Sequence edits to a minibinder against a DUF86 domain-containing protein

The target is a DUF86 domain-containing protein from the Parcubacteria group.

Target sequence: MKRSNEVYIEDVLESIGLIRKYAANVTGAGFIGDPELQDAIMRRLEIIGETVKHVPEKIRNEFPKIPWREISSMRDMLTHEYFGIDEKRVWKTTREDIPDLERKMKKVLKFIRG

Starting binder sequence: MKFSRKELKIILKILEIGLKNLNKADELVGKLAKDGKDPKYIRASKFLQEQADIVRDAIDDVEEALQ

Co-folded model of the target and the binder:
């Protein structure tokens, strides 16, 4: 159980690392003009959302500042009902929310390993 | 010399405003980079991201001190 939870958090951090790597040398204009990059980042955000669903409520309750529900519904939050990916919102999430989530997930991992 | 709890709250607010402004500046750089390929704007955006990470570290430190 403790080892399985550690793997879930490590998988989230791996996907975060890939998102940050994909976006490292990109401006917002570059992102908007790059459908492959948009799909790659959206795919990683979806994986994060699915993986977080496996984190037990016991652990989630120790970190109430992490928006667990919003993370797990990331696909619904980042898509338009009519035409798929909300590129502006995905980019904002990538630039503003993902770095904060990384720091918080590192704290969760440290707590599990502790 | 250490900061009081009141001073730490003020510092935290200033850091949070700074982070918001760094993110806004990166958004503006993205708008100015018309084709998204100009290395000058890519370097500027990367610099702003690096500064934002430093500010995020400082916010974490101040929040820990306020606990």
């Amino acid at each position: 159980m403790k080892r399985s939870n550690e793997v879930y958090i490590e998988d989230v951090l791996e996907s975060i690392g890939l998102i940050r790597k994909y976006a490292a040398n990109v401006t917002g204009a570059g992102f908007i003009g790059d459908p492959e990059l948009q799909d790659a980042i959206m795919r990683r955000l979806e994986i994060i959302g699915e993986t977080v669903k496996h984190v037990p409520e016991k652990i989630r309750n120790e970190f109430p500042k992490i928006p667990w529900r919003e993370i797990s519904s990331m696909r619904d939050m980042l898509t338009h009902e009519y035409f798929g990916i909300d590129e502006k919102r995905v980019w904002k999430t990538t630039r503003e929310d993902i770095p904060d989530l990384e720091r918080k997930m590192k704290k969760v991992l440290k707590f599990i390993r502790g | 010399m250490k900061f009081s709890r009141k001073e730490l709250k003020i510092i935290l607010k200033i850091l949070e405003i700074g982070l918001k402004n760094l993110n806004k500046a990166d958004e503006l750089v993205g708008k100015l980079a018309k084709d998204g390929k100009d290395p000058k704007y890519i370097r500027a955006s990367k610099f702003l991201q690096e500064q934002a990470d430093i500010v995020r570290d400082a916010i974490d430190d101040v929040e820990e001190a306020l606990q």

All structures and effects on binding described here are computed predictions, not measurements.

Trial 1 applies Ala33Ser, Lys34Tyr and Arg56Lys to the starting binder, the first baseline, and the variant ranks far worse. No reliable bound structure emerges. In the baseline, loop residues Ala33 and Lys34 lie against target Thr27 and Ala29, respectively, the latter only lightly. Arg56, on helix 2, hydrogen-bonds to the backbone of target Arg95 and packs against Pro99 and Arg103. Lysine keeps the charge but lacks the flat guanidinium group, which may matter here.

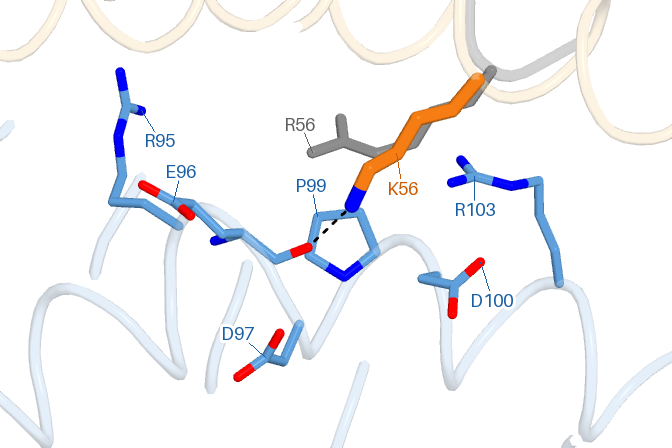
Arg56Lys near target Arg95, Pro99 and Arg103, with the old side chain gray, the new one orange and target residues blue. Throughout, dashed lines are the polar contacts of just the one model drawn; the text counts only contacts that most of the models share.

Trial 2 combines Lys34Leu, Asp53Val and Arg56Asn. Computed binding drops sharply, and the binder's position becomes uncertain. Asp53, on helix 2, normally forms a salt bridge with target Arg20 and a backbone hydrogen bond with target Arg103. Valine cannot pair with a charge, and asparagine is probably too short to replace Arg56.

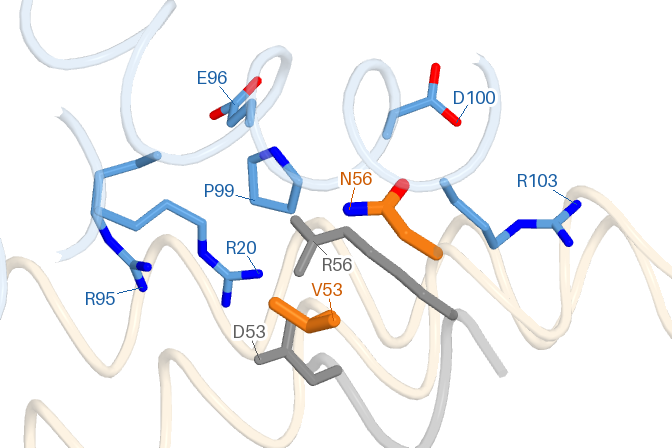
Arg56Asn and Asp53Val near target Arg20, Arg95, Pro99 and Arg103.

With Ala33Leu, Gly36Gln and Asp53Gly, trial 3 is predicted to bind much more weakly. There is no dependable pose to inspect. Glycine removes the carboxylate facing target Arg20 and tends to destabilize helices. The other edits add bulk to the binder's loop, where Gly36 only grazes target Thr27, Ala29 and Gly30.

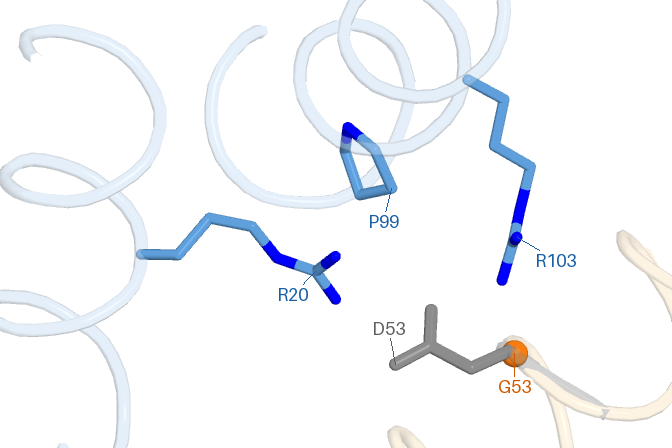
Asp53Gly, overlaid on the baseline pose, near target Arg20, Pro99 and Arg103.

Trial 4 makes Lys46Ile and Asp53Glu, and the modelled interface deteriorates severely. Again the binder finds no convincing placement. Lys46, on helix 2, makes only marginal contact with target Ala24 and Asn25. Glutamate preserves the charge at position 53 but extends it by a methylene group, so the pairing with target Arg20 may depend on length.

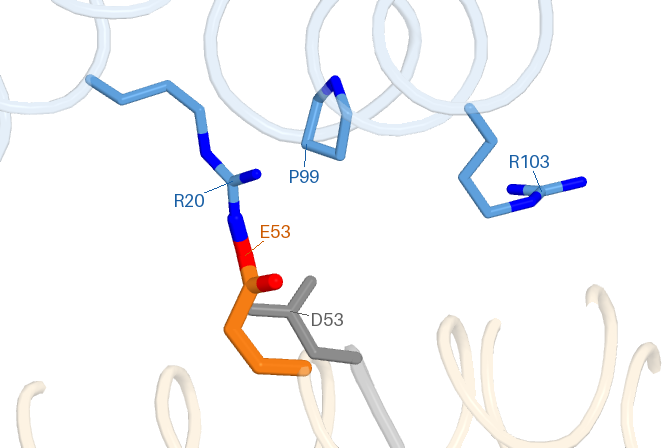
Asp53Glu near target Arg20, Pro99 and Arg103.

In trial 5, Asp26Glu and Gln49Leu rank far worse. The complex is no longer predicted with confidence. Both original residues meet target Arg95: Asp26 through a salt bridge from helix 1, and Gln49 through packing from helix 2. A longer acid or a branched neighbour could each disturb this arrangement.

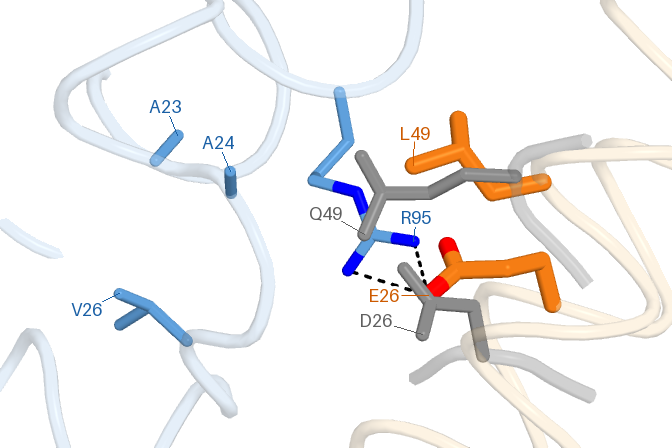
Asp26Glu and Gln49Leu near target Ala23, Ala24, Val26 and Arg95.

Trial 6 introduces Ser45Val and Asp60Ser, both on helix 2, and the modelled interface improves. Position 45 exchanges a hydrogen bond to target Arg95 for packing against target Thr27, whose methyl group suits a small hydrophobic partner. Position 60 gives up packing on target Arg103 and a salt bridge to Lys107, which it now only brushes. Binder Gly30 gains a backbone hydrogen bond with target Ala29, while binder Glu27 approaches the like-charged target Glu96. Closer fit around the Thr27 loop may outweigh these costs. Both edits enter the baseline.

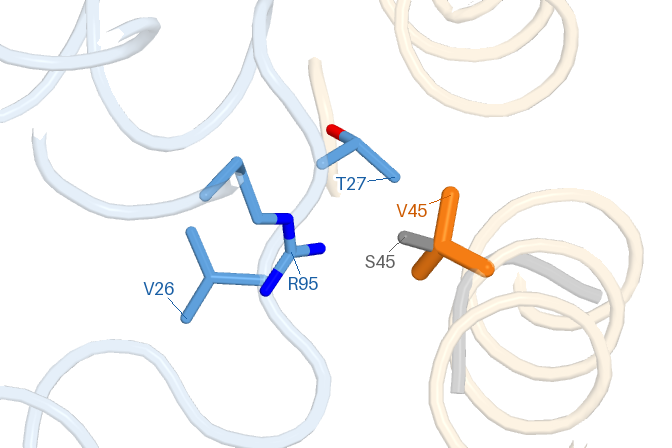
Ser45Val near target Val26, Thr27 and Arg95.

Trial 7 tests Asn23Ala and Ile42Leu, and predicted binding falls steeply. The contacts do not explain the drop. Position 23, on helix 1, still packs against target Glu96, and position 42, on helix 2, against target Asn25. Binder Glu27 even loses its like-charge contact with target Glu96.

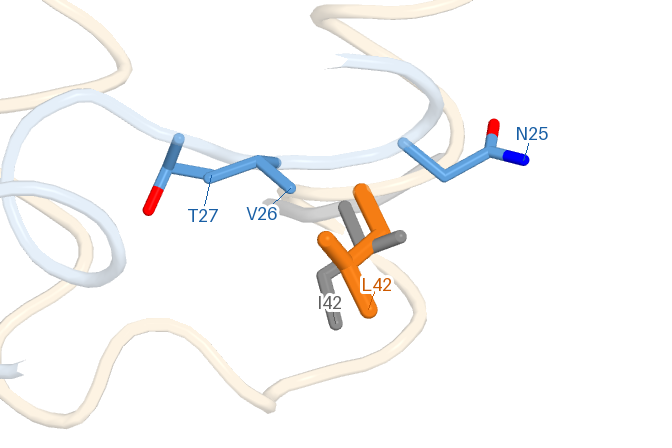
Ile42Leu near target Asn25, Val26 and Thr27.

Val45Leu, Lys46Arg and Gln49Leu in trial 8 leave computed binding essentially unchanged. Leu45 keeps the packing on target Thr27 and adds a backbone hydrogen bond with target Arg95, but Arg46 and Leu49 touch the target only lightly. Binder Asp35 and Gly36 gain backbone hydrogen bonds with Thr27, while Gly30 and Arg56 lose their bonds to the target backbone. Gains and losses appear to cancel, and the baseline stays. The tolerance of Leu49 here casts suspicion on Asp26Glu in trial 5, although the backgrounds differ.

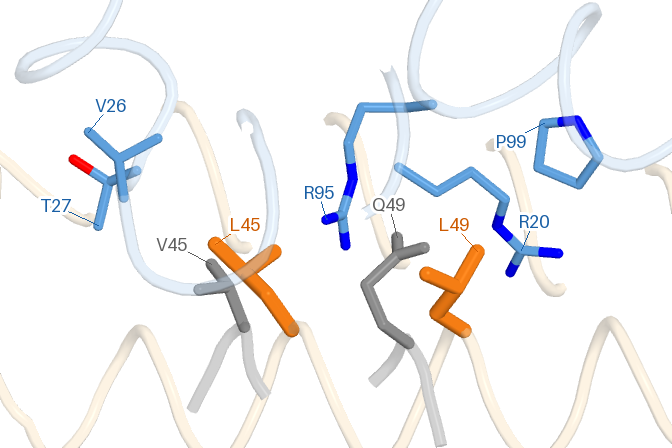
Val45Leu and Gln49Leu near target Arg20, Thr27, Arg95 and Pro99.

Trial 9 pairs Gln49Met with Glu64Asp and is predicted to bind more tightly. Met49 retains the packing on target Arg95, and its flexible, unbranched side chain plausibly suits the aliphatic part of that arginine. Near the end of helix 2, Glu64 has no persistent contact, whereas Asp64 forms a salt bridge with target Lys107. Binder Ser60 also comes to rest against target Arg103. Either edit may be responsible, and both are carried forward.

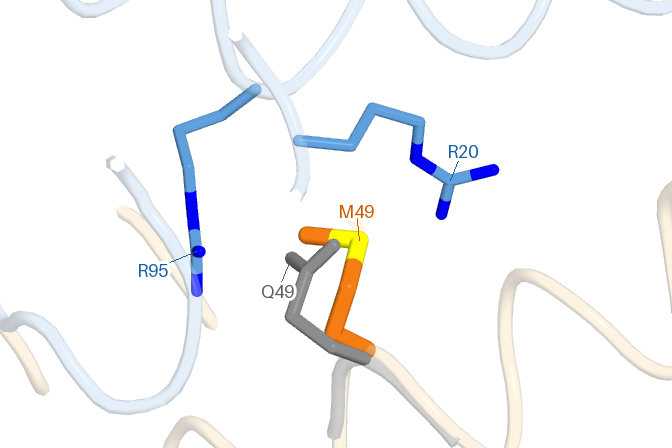
Gln49Met near target Arg20 and Arg95.

Trial 10, Lys34Glu with Met49Arg, ranks worse. Glu34 loses the faint loop contact with target Ala29. Arg49 hydrogen-bonds to the backbone of target Ala23, Ala24 and Val26 and still packs on Arg95, but it places a positive charge beside that arginine. Repulsion may cost more than the new bonds return.

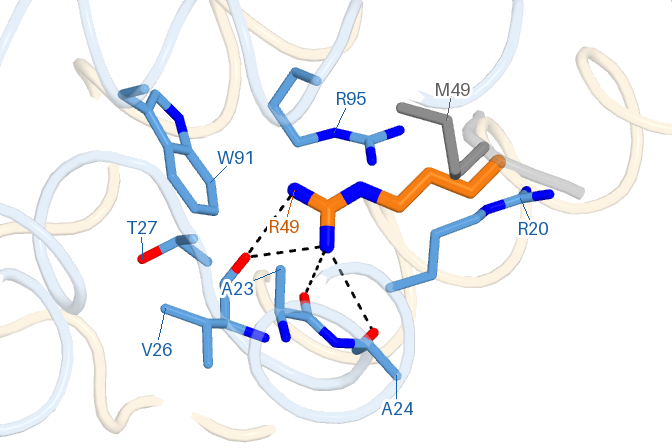
Met49Arg near target Ala23, Ala24, Val26 and Arg95.

For trial 11, the edits are Gly30Gln and Tyr41Thr, and the ranking holds about level. On helix 1, Gln30 replaces the backbone bond to target Ala29 with a hydrogen bond to the backbone of target Gly28. Both new residues pack on target Thr27, previously only grazed by Tyr41, but binder Ala33 and Val45 lose that packing. The backbone hydrogen bond with target Arg95 is lost at binder Arg56, while one appears at Val45. Contacts seem merely redistributed, and neither edit is kept.

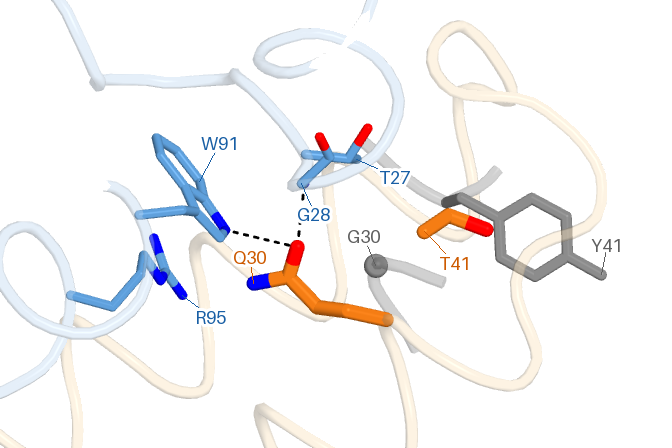
Gly30Gln and Tyr41Thr near target Thr27, Gly28 and Arg95.

Trial 12 brings together Asp26Glu, Val45Ile and Ser60Glu. The variant is predicted to bind far worse, with no well-defined bound arrangement. The edits enlarge the binder residues that face target Arg95, Thr27 and Arg103, respectively. Asp26Glu again accompanies a lost pose, suggesting that its salt bridge needs the shorter acid, though the other edits could contribute.

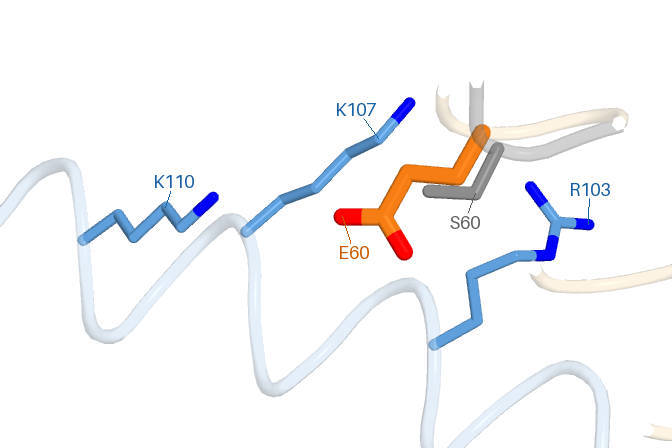
Ser60Glu near target Arg103, Lys107 and Lys110.

After Lys46Ser and Arg56Ser in trial 13, computed binding goes down. Ser46 turns a marginal contact with target Asn25 into a hydrogen bond. Ser56, however, only skims target Arg103, losing the bond to the Arg95 backbone and the packing on Pro99. Those losses probably dominate, even though the edit removes a positive charge near target Arg20.

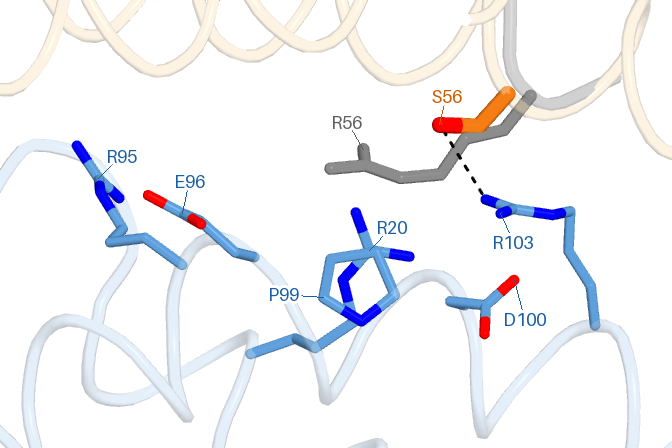
Arg56Ser near target Arg20, Arg95, Pro99 and Arg103.

Trial 14 consists of Asn23Arg, Ile42Lys and Ser60Glu, and the modelled interface deteriorates markedly. Arg23 keeps the packing on target Glu96 and adds a salt bridge to Asp100, while Lys42 still lies against target Asn25. Glu60 packs on target Lys107 instead of Arg103, and binder Glu63 loses its salt bridge to that lysine. The acids may compete, but the contacts hardly account for so large a decline. As in trial 7, positions 23 and 42 change together and cannot be judged separately.

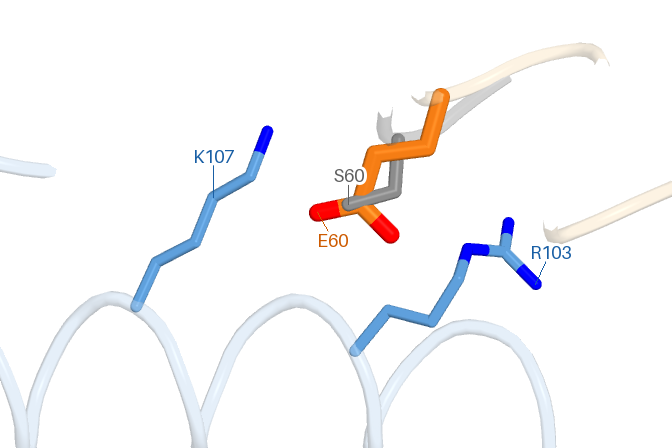
Ser60Glu near target Arg103 and Lys107.

Trial 15 makes Glu16Lys, Lys24Ile and Lys46Thr, and the variant ranks better. Positions 16 and 24, on helix 1, have no lasting target contact before or after. Thr46 hydrogen-bonds to target Asn25, as Ser46 does in trial 13, suggesting that a short hydroxyl side chain fits this amide. Binder Asp53 gains a salt bridge and a backbone hydrogen bond with target Arg103, while Ser60 loses its packing there and Glu63 its salt bridge to target Lys107. Indirect effects of the helix 1 edits cannot be excluded. All three edits join the baseline.

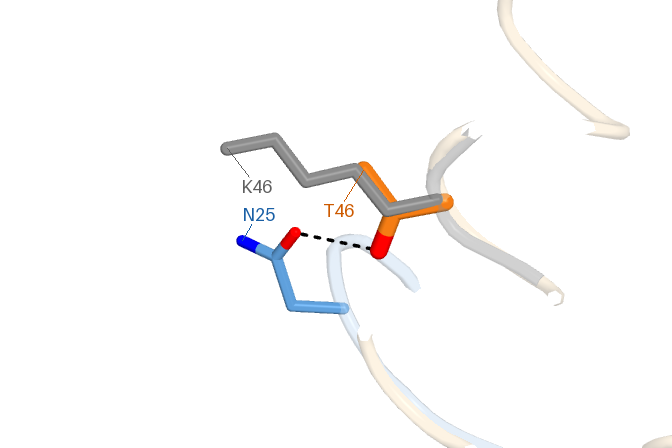
Lys46Thr beside target Asn25.

In trial 16, Asp26Glu, Gly30Lys and Arg56Gln lower computed binding drastically. The binder has no trustworthy docked position. The edits lengthen the acid paired with target Arg95, add a bulky cation beside target Ala29, and shorten the side chain lying across target Pro99 and Arg103. The result fits the earlier declines involving positions 26 and 56 without isolating either.

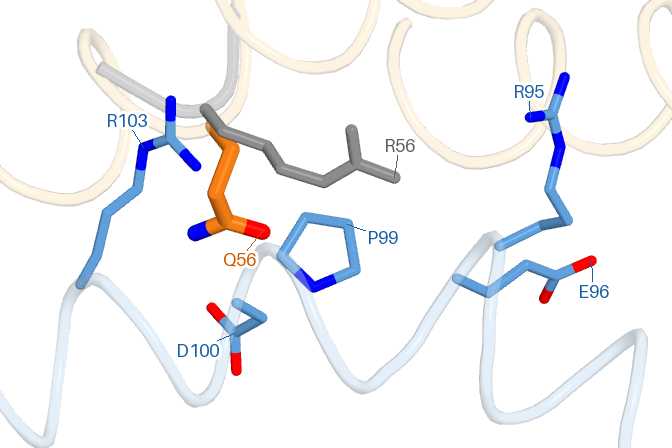
Arg56Gln, overlaid on the baseline pose, near target Arg95, Pro99 and Arg103.

Trial 17 applies Thr46Val and Asp53Glu and is predicted to bind far more weakly. No credible complex results. Valine resembles threonine in shape but lacks the hydroxyl for target Asn25, and glutamate may overshoot the position from which Asp53 bridges target Arg20 and Arg103. As in trial 4, Asp53Glu comes with a hydrophobic residue at position 46, so either could be the cause.

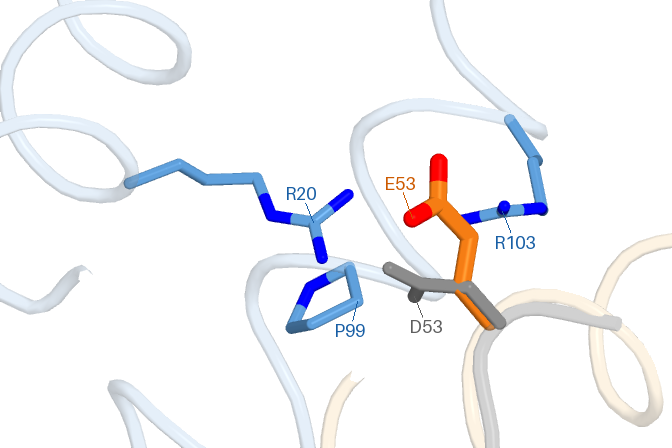
Asp53Glu, overlaid on the baseline pose, near target Arg20, Pro99 and Arg103.

The best design is that of trial 15, which ranks far better than the start and has a confidently predicted interface. It carries Glu16Lys, Lys24Ile, Ser45Val, Lys46Thr, Gln49Met, Asp60Ser and Glu64Asp.

Final binder sequence: MKFSRKELKIILKILKIGLKNLNIADELVGKLAKDGKDPKYIRAVTFLMEQADIVRDAISDVEDALQ

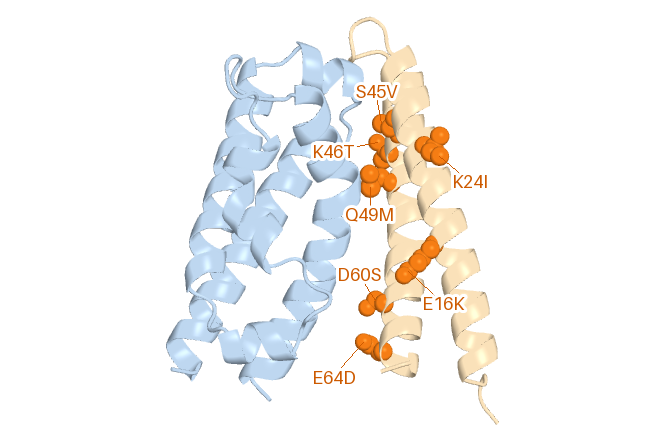
The final complex, with the target pale blue, the binder pale orange and side chains that differ from the start as orange spheres.

The predictions favor short acids against this target's basic residues: binder Asp26 for Arg95, Asp53 for Arg20 and Arg103, Asp57 for Arg103, and Asp64 for Lys107. They also favor arginine at binder position 56, reaching the backbone of target Arg95 and covering Pro99. Uncharged residues complete the interface, with a modest hydrophobic side chain at 45 for target Thr27, a hydroxyl at 46 for Asn25, methionine at 49 for Arg95, and serine at 60, which hydrogen-bonds to Lys107 in the final model. Binder Asn23 and Ile42 are best retained against target Glu96 and Asn25.

The changes to avoid, according to the predictions, are glutamate at binder positions 26 and 60, any tested replacement of Asp53 or Arg56, and arginine at 49. Because every trial combines edits, these preferences remain inferences. Added hydrogen bonds or salt bridges do not by themselves ensure better predicted binding, and side-chain length appears to matter alongside charge.